Engineer: The surface this minibinder covers is formed by two helices and a stretch of strand on a bacterial RelE/ParE family toxin, part of a type II toxin-antitoxin system.

The target sequence is MTDRVKTLIPRQAANQDAADAVDYLVREAGLEVALRFIEAFEDACLHISTHPESGSPRFGWELDRPGLRVWPVQGFGYLAFYYVEEDFVDLWRVLHTSRDIPSSLLGYLTD

The 63-residue binder starts as SKQEEYLRYRSEIAAVAGDPERARKEVKRIREKVEEEEEEDEDDELLARVLFRILDFFERYIQ

In silico complex, binder last:
Amino acid sequence: MTDRVKTLIPRQAANQDAADAVDYLVREAGLEVALRFIEAFEDACLHISTHPESGSPRFGWELDRPGLRVWPVQGFGYLAFYYVEEDFVDLWRVLHTSRDIPSSLLGYLTD
Amino acid sequence: SKQEEYLRYRSEIAAVAGDPERARKEVKRIREKVEEEEEEDEDDELLARVLFRILDFFERYIQ
């Protein structure tokens, strides 16, 4: 029985977040560091697809968003915020831990 | 610099990101342009690797 792998579908804001992170790292640390971020981000997405229930529910409690889960992009200080749906993983945001996460997430939710 | 070149391509994609069809066309144009350029050193190769990984990401999720 294979079969807890779920397709990960990023929202446009999450796509933009990831692209912004890569652009920032290219600017500040160079192409090699940015490539390592991409690899770590892809590993995080694979993990979330394979083990969607393993992410922390911590921010869901703080923001009164039941079901919101978080998984880190290892080595880079970024967190992937997602919901687990019946047929897919709904990737909402990819935010750096130094940012005002409640404010960033609330801005997206009201749009 | 290759970092500046990367950032220029990303700016071109960002300019059309709100329109999926235009975004797909722009991604294809940039991929073809980079593939036509000869890679002479590791920095050229790094640019292509980073850029194509980002372009692959967009193409998979735009569709």

How do they meet?

Analyst: The binder's first helix lies against target Val22, Asp23, Val26 and Arg27. Its third runs from target Leu31 and Leu35 toward Phe41 and Pro10. All structures and binding outcomes here are computed predictions, not measurements.

Engineer: The first swap is F57W, where the binder's phenylalanine touches target Asn15 and Phe41. What happens?

Analyst: It is far superior by the score and becomes the current lead. Trp57 keeps target Phe41, reaches Pro10 and Cys45, and hydrogen-bonds to Asn15. The larger ring probably covers this nonpolar patch better, and it brings a hydrogen-bond donor that phenylalanine lacks.

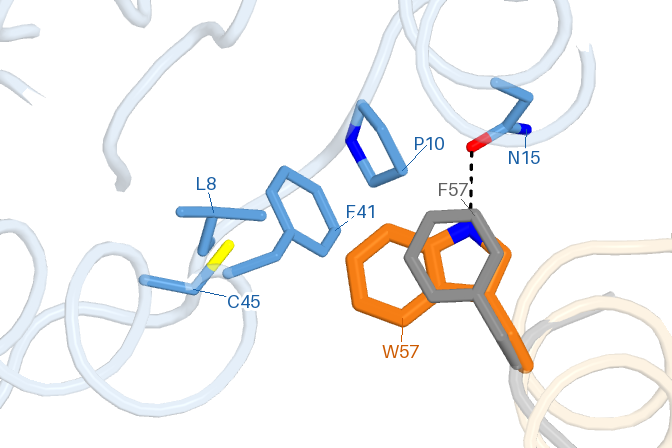
F57W near target Pro10, Asn15, Phe41 and Cys45, with the old side chain gray, the new one orange and target residues blue. Here and below, any dashes link polar atoms that lie close in one sampled model; the discussion ignores those that don't recur across predictions.

Engineer: What about L46A, at a third-helix leucine resting against target Leu31 and Glu32?

Analyst: The score is about level, so the current lead stays. Ala46 retains only target Leu31, which suggests that leucine's extra reach adds little.

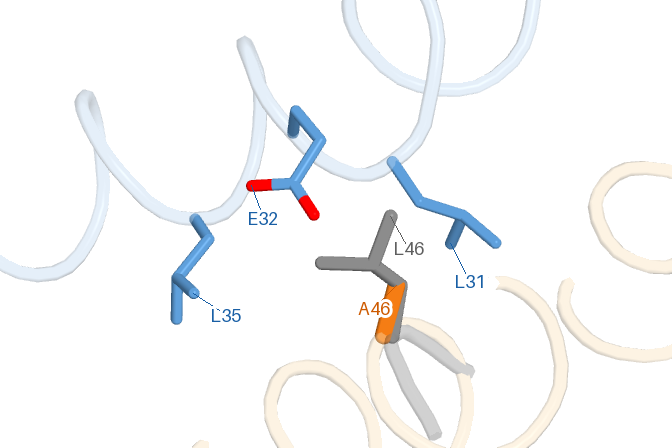
L46A beside target Leu31, Glu32 and Leu35.

Engineer: D41T changes a binder loop residue with no steady hold on the target. How does it fare?

Analyst: By the score it is superior, and it carries forward. Thr41 makes no lasting contact either, so the interface doesn't explain the gain.

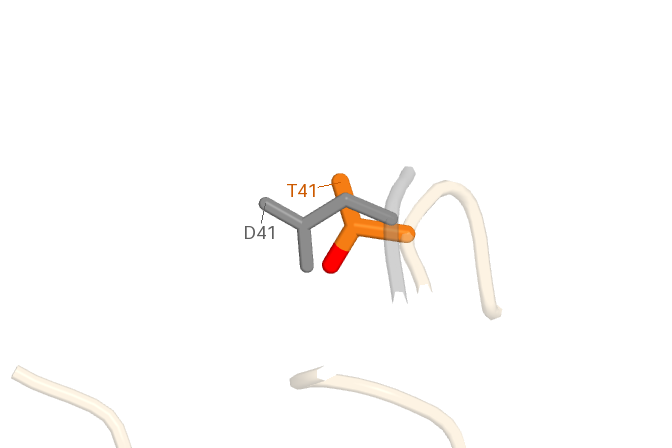
D41T, with no target residue near enough to show.

Engineer: L46R returns to the leucine next to target Leu31 and Glu32. What does arginine do?

Analyst: It roughly ties with the current lead and isn't kept. Arg46 touches target Leu31 and forms a salt bridge with Glu32. With alanine, leucine and arginine all comparable, this position seems permissive.

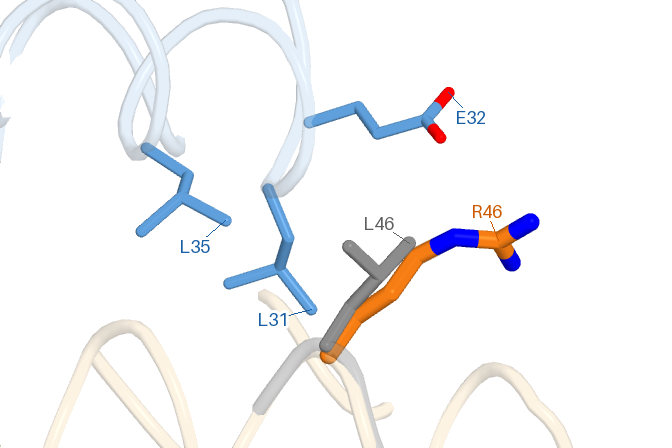
L46R beside target Leu31, Glu32 and Leu35.

Engineer: In the third helix, Arg53 meets target Ile38 and forms a salt bridge with target Glu42. And R53K?

Analyst: There is little change, and arginine stays. Lys53 preserves those contacts and adds target Leu35, so either positive side chain appears to serve.

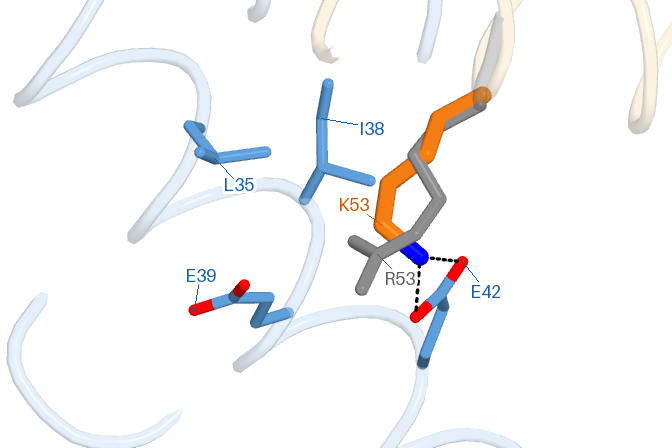
R53K among target Leu35, Ile38, Glu39 and Glu42.

Engineer: This step combines I13L and W57F. First-helix Ile13 has no steady target partner, while Trp57 engages target Pro10, Asn15, Phe41 and Cys45.

Analyst: The pair is far inferior by the score. Leu13 stays off the target, and Phe57 merely rests against target Asn15. Undoing the earlier tryptophan gain is the likely cause, though I13L isn't tested alone.

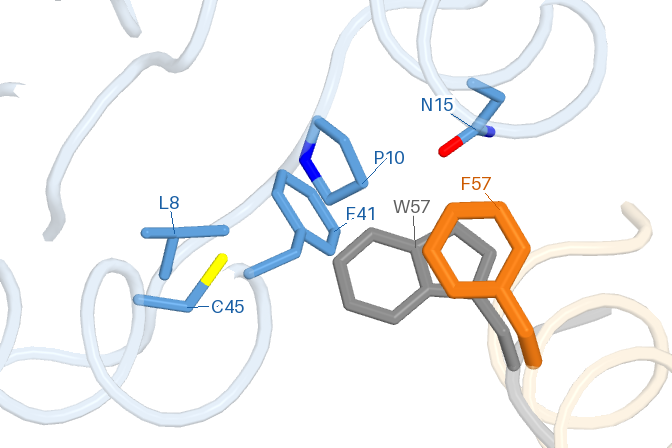
W57F near target Pro10, Asn15, Phe41 and Cys45.

Engineer: How about I54K, where the third-helix isoleucine sits against target Val22 and Ile38?

Analyst: That scores as far inferior. Lys54 leaves both for target Ala19 and a salt bridge with Asp23, while binder Leu7 loses target Asp23 and Arg27. The new charge pair apparently cannot repay the lost nonpolar packing.

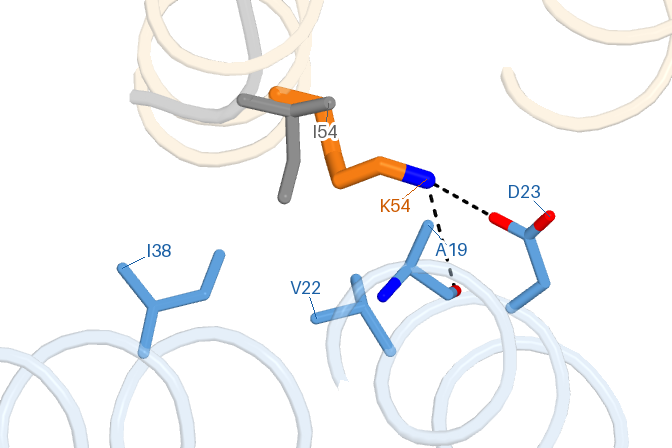
I54K among target Ala19, Val22, Asp23 and Ile38.

Engineer: D43G replaces a third-helix aspartate that only grazes target Leu31. What follows?

Analyst: An inferior design by the score. Gly43 has no stable contact, and binder Trp57 loses target Cys45 and its hydrogen bond to Asn15. Glycine's flexibility may loosen the helix, with effects farther along it.

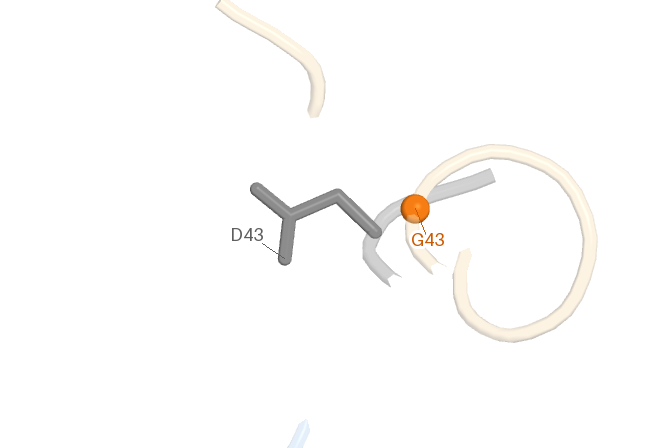
D43G, with no target residue within drawing range.

Engineer: In the first helix, Tyr6 lies on target Val22 and Val26. What does Y6S give?

Analyst: The score makes it far inferior. Ser6 holds no target contact, and binder Gln3, Leu7 and Arg10 each lose some packing. The ring probably helps seat this whole stretch of helix.

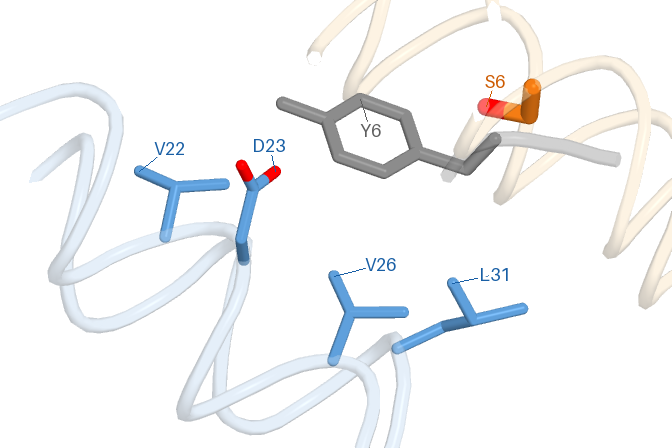
Y6S near target Val22, Asp23, Val26 and Leu31.

Engineer: One turn along, Arg10 leans on target Asp23 and forms a salt bridge with it. And R10K?

Analyst: It is inferior by the score, although Lys10 keeps both interactions. Binder Tyr6 shifts from target Val22 to Asp23, but the contacts offer no clear cause.

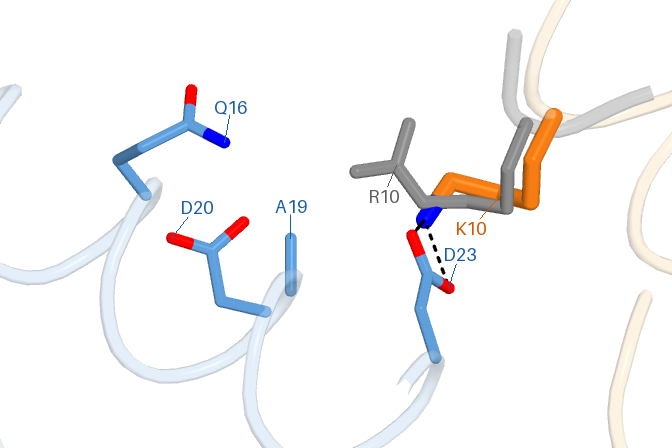
R10K near target Gln16, Ala19, Asp20 and Asp23.

Engineer: R49Q alters a third-helix arginine that touches target Leu35. Does it matter?

Analyst: The score is essentially unmoved, and the current lead stands. Gln49 touches the same leucine, so the charge seems dispensable.

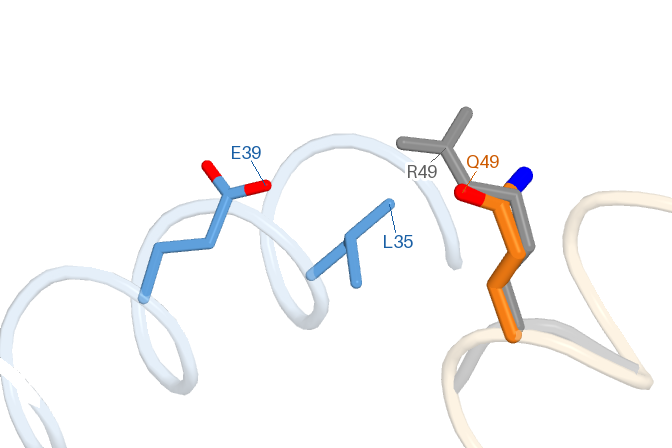
R49Q beside target Leu35 and Glu39.

Engineer: Near the binder's amino terminus, Lys2 just brushes target Leu31. What about K2L?

Analyst: It comes out inferior by the score. Leu2 settles against target Leu31, but binder Tyr6, Val50 and Arg53 lose packing with target Val22, Ile38 and Glu42, respectively. The local gain may come at the expense of fit elsewhere.

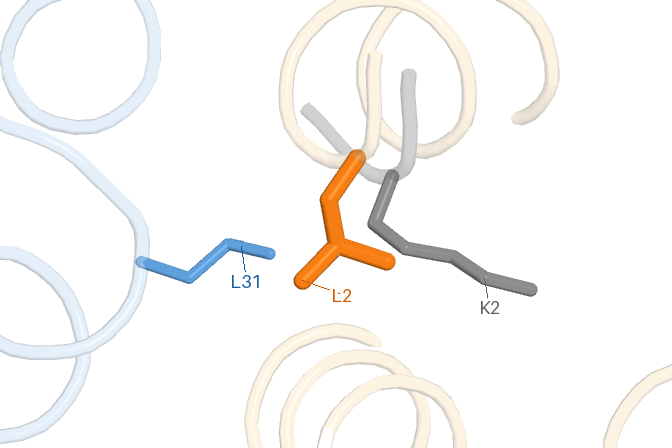
K2L beside target Leu31.

Engineer: Now L7F comes with W57F. Leu7 touches target Asp23, Val26 and Arg27, and Trp57 covers the patch around target Phe41.

Analyst: Together they are far inferior by the score. Phe7 keeps leucine's partners, while Phe57 touches target Ala18 and Phe41 but gives up Pro10, Cys45 and the Asn15 hydrogen bond. Losing tryptophan is again the likelier cause.

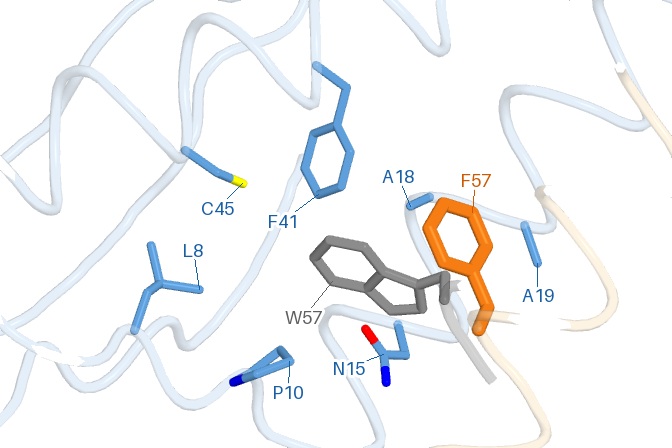
W57F near target Pro10, Asn15, Ala18, Phe41 and Cys45.

Engineer: R10E reverses the charge of the arginine paired with target Asp23. How does that compare?

Analyst: About even, and it isn't adopted. The binder shifts: Glu10 lies against target Ala19 and Val22, binder Glu4 pairs with target Arg27, and the backbone of binder Ala14 hydrogen-bonds to target Gln12. These contacts may offset the lost salt bridge, so a similar score can conceal a different pose.

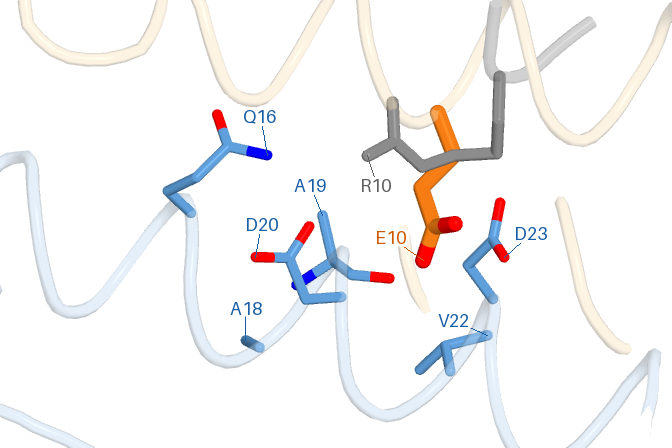
R10E near target Ala19, Asp20, Val22 and Asp23.

Engineer: What about L7F with V50I? Leu7 meets target Asp23, Val26 and Arg27, and third-helix Val50 meets target Leu31, Leu35 and Ile38.

Analyst: This pair is superior by the score, and both swaps enter the current lead. Phe7 keeps the same partners, Ile50 trades target Ile38 for Val26, and binder Tyr6 gains a hydrogen bond to target Asp23. The larger side chains may fill the space around target Val26 better, but neither can be credited alone.

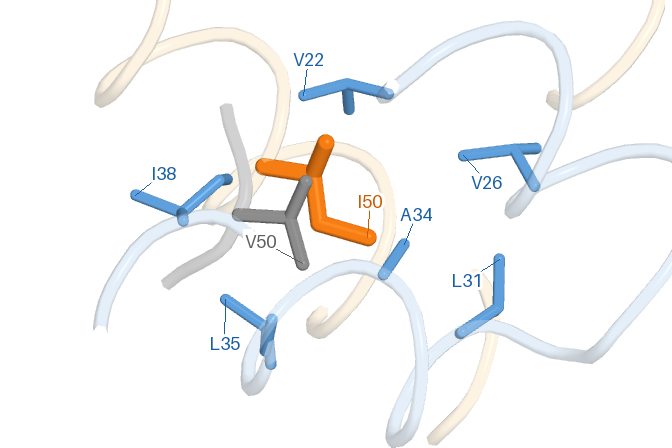
V50I among target Val26, Leu31, Leu35 and Ile38.

Engineer: Next are A17Y and W57M. The backbone of loop residue Ala17 hydrogen-bonds to target Gln12, and Trp57 now reaches target Leu8 alongside its earlier partners.

Analyst: By the score, the result is inferior. Tyr17 touches and hydrogen-bonds to target Gln12, but Met57 contacts only target Ala18. Vacating the tryptophan's patch plausibly hurts, though the two effects aren't separated.

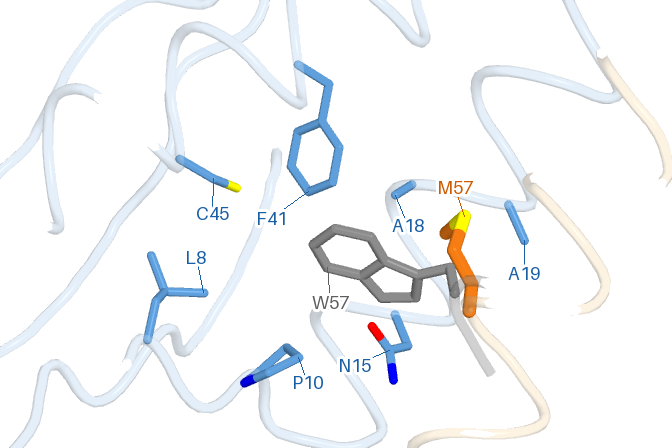
W57M near target Leu8, Pro10, Asn15, Ala18 and Phe41.

Engineer: I50N changes the isoleucine lying against target Val26, Leu31 and Leu35. What is predicted?

Analyst: A far inferior score. The binder can't be placed reliably, so its contacts are unknown. A polar amide among those nonpolar residues would probably shed water without finding replacement hydrogen bonds.

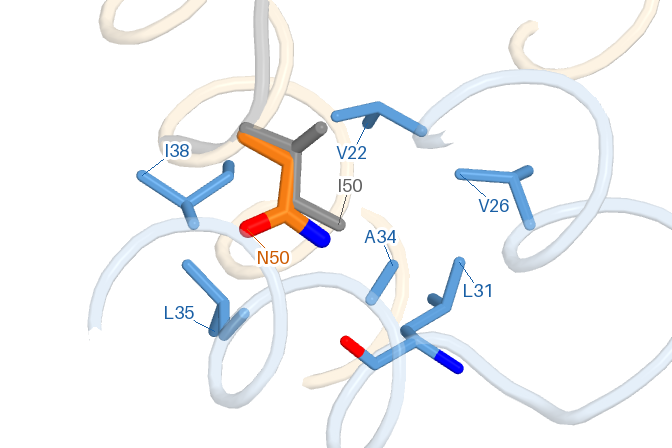
I50N laid onto the earlier design's pose, near target Val26, Leu31 and Leu35.

Engineer: Binder Tyr6 now touches target Asp23 and Val26 and hydrogen-bonds to the aspartate. How does Y6T do?

Analyst: It is far inferior by the score. Thr6 has no steady partner, binder Arg10 loses a salt bridge to target Asp20, and binder Ile50 loses target Val26. Like serine, threonine seems too short to substitute, despite its hydroxyl.

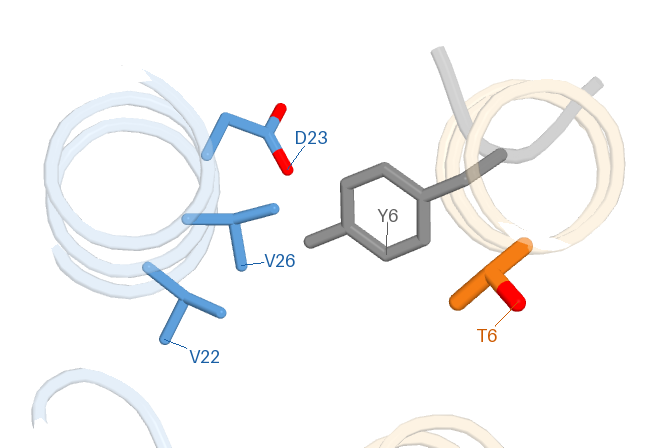
Y6T beside target Val22, Asp23 and Val26.

Engineer: And Y6T together with A14V? That replaces the same tyrosine and a first-helix alanine that skims target Gln16.

Analyst: This step also scores as far inferior. Val14 touches target Asn15 and makes a backbone hydrogen bond to Gln12, but Thr6 remains disengaged. Y6T alone suffices for a large drop, and valine doesn't rescue it.

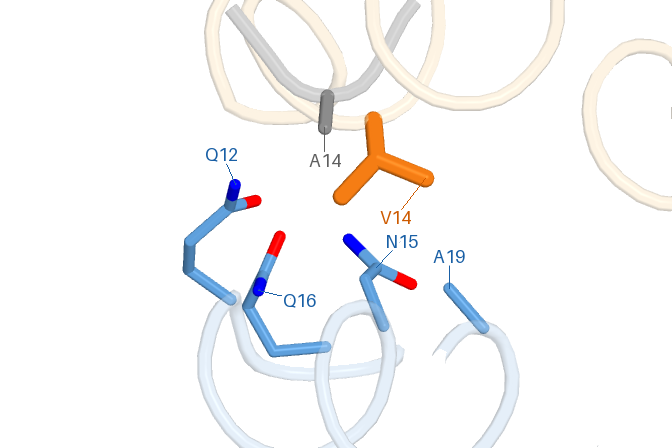
A14V near target Gln12, Asn15, Gln16 and Ala19, with the old binder laid onto the new pose.

Engineer: Which design is best overall?

Analyst: The one carrying L7F, D41T, V50I and F57W. It is far superior to the start by the score, and its interface is predicted with confidence.

Its sequence is SKQEEYFRYRSEIAAVAGDPERARKEVKRIREKVEEEEEETEDDELLARILFRILDWFERYIQ

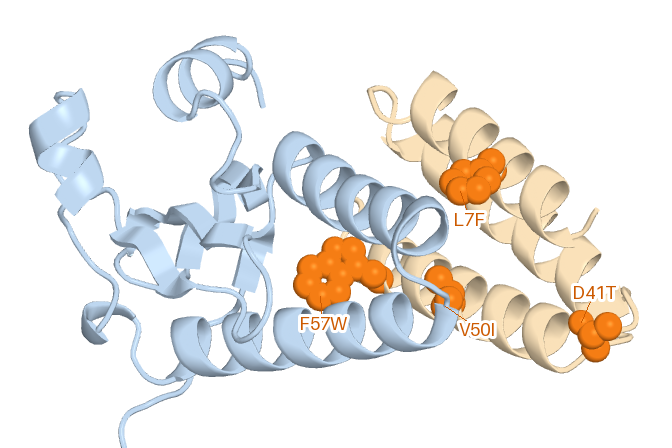
The final complex, with the target pale blue, the binder pale orange and side chains that differ from the start as orange spheres.

Engineer: So what does this target want from a binder?

Analyst: The predictions favor tryptophan at binder position 57, covering target Leu8, Pro10, Phe41 and Cys45 and hydrogen-bonding to Asn15, and tyrosine at 6, against target Asp23 and Val26. They favor nonpolar side chains at 50 and 54, facing target Val22, Val26, Leu31 and Leu35, with binder Ile50 and Phe7 helping as a pair.

At binder position 10, arginine is preferred to lysine, though glutamate is comparable in a shifted pose. Threonine at 41 helps for reasons the contacts don't reveal, and positions 46, 49 and 53 tolerate the swaps tried. The predictions argue against smaller residues at 6 or 57, asparagine at 50, lysine at 54, glycine at 43 and leucine at 2.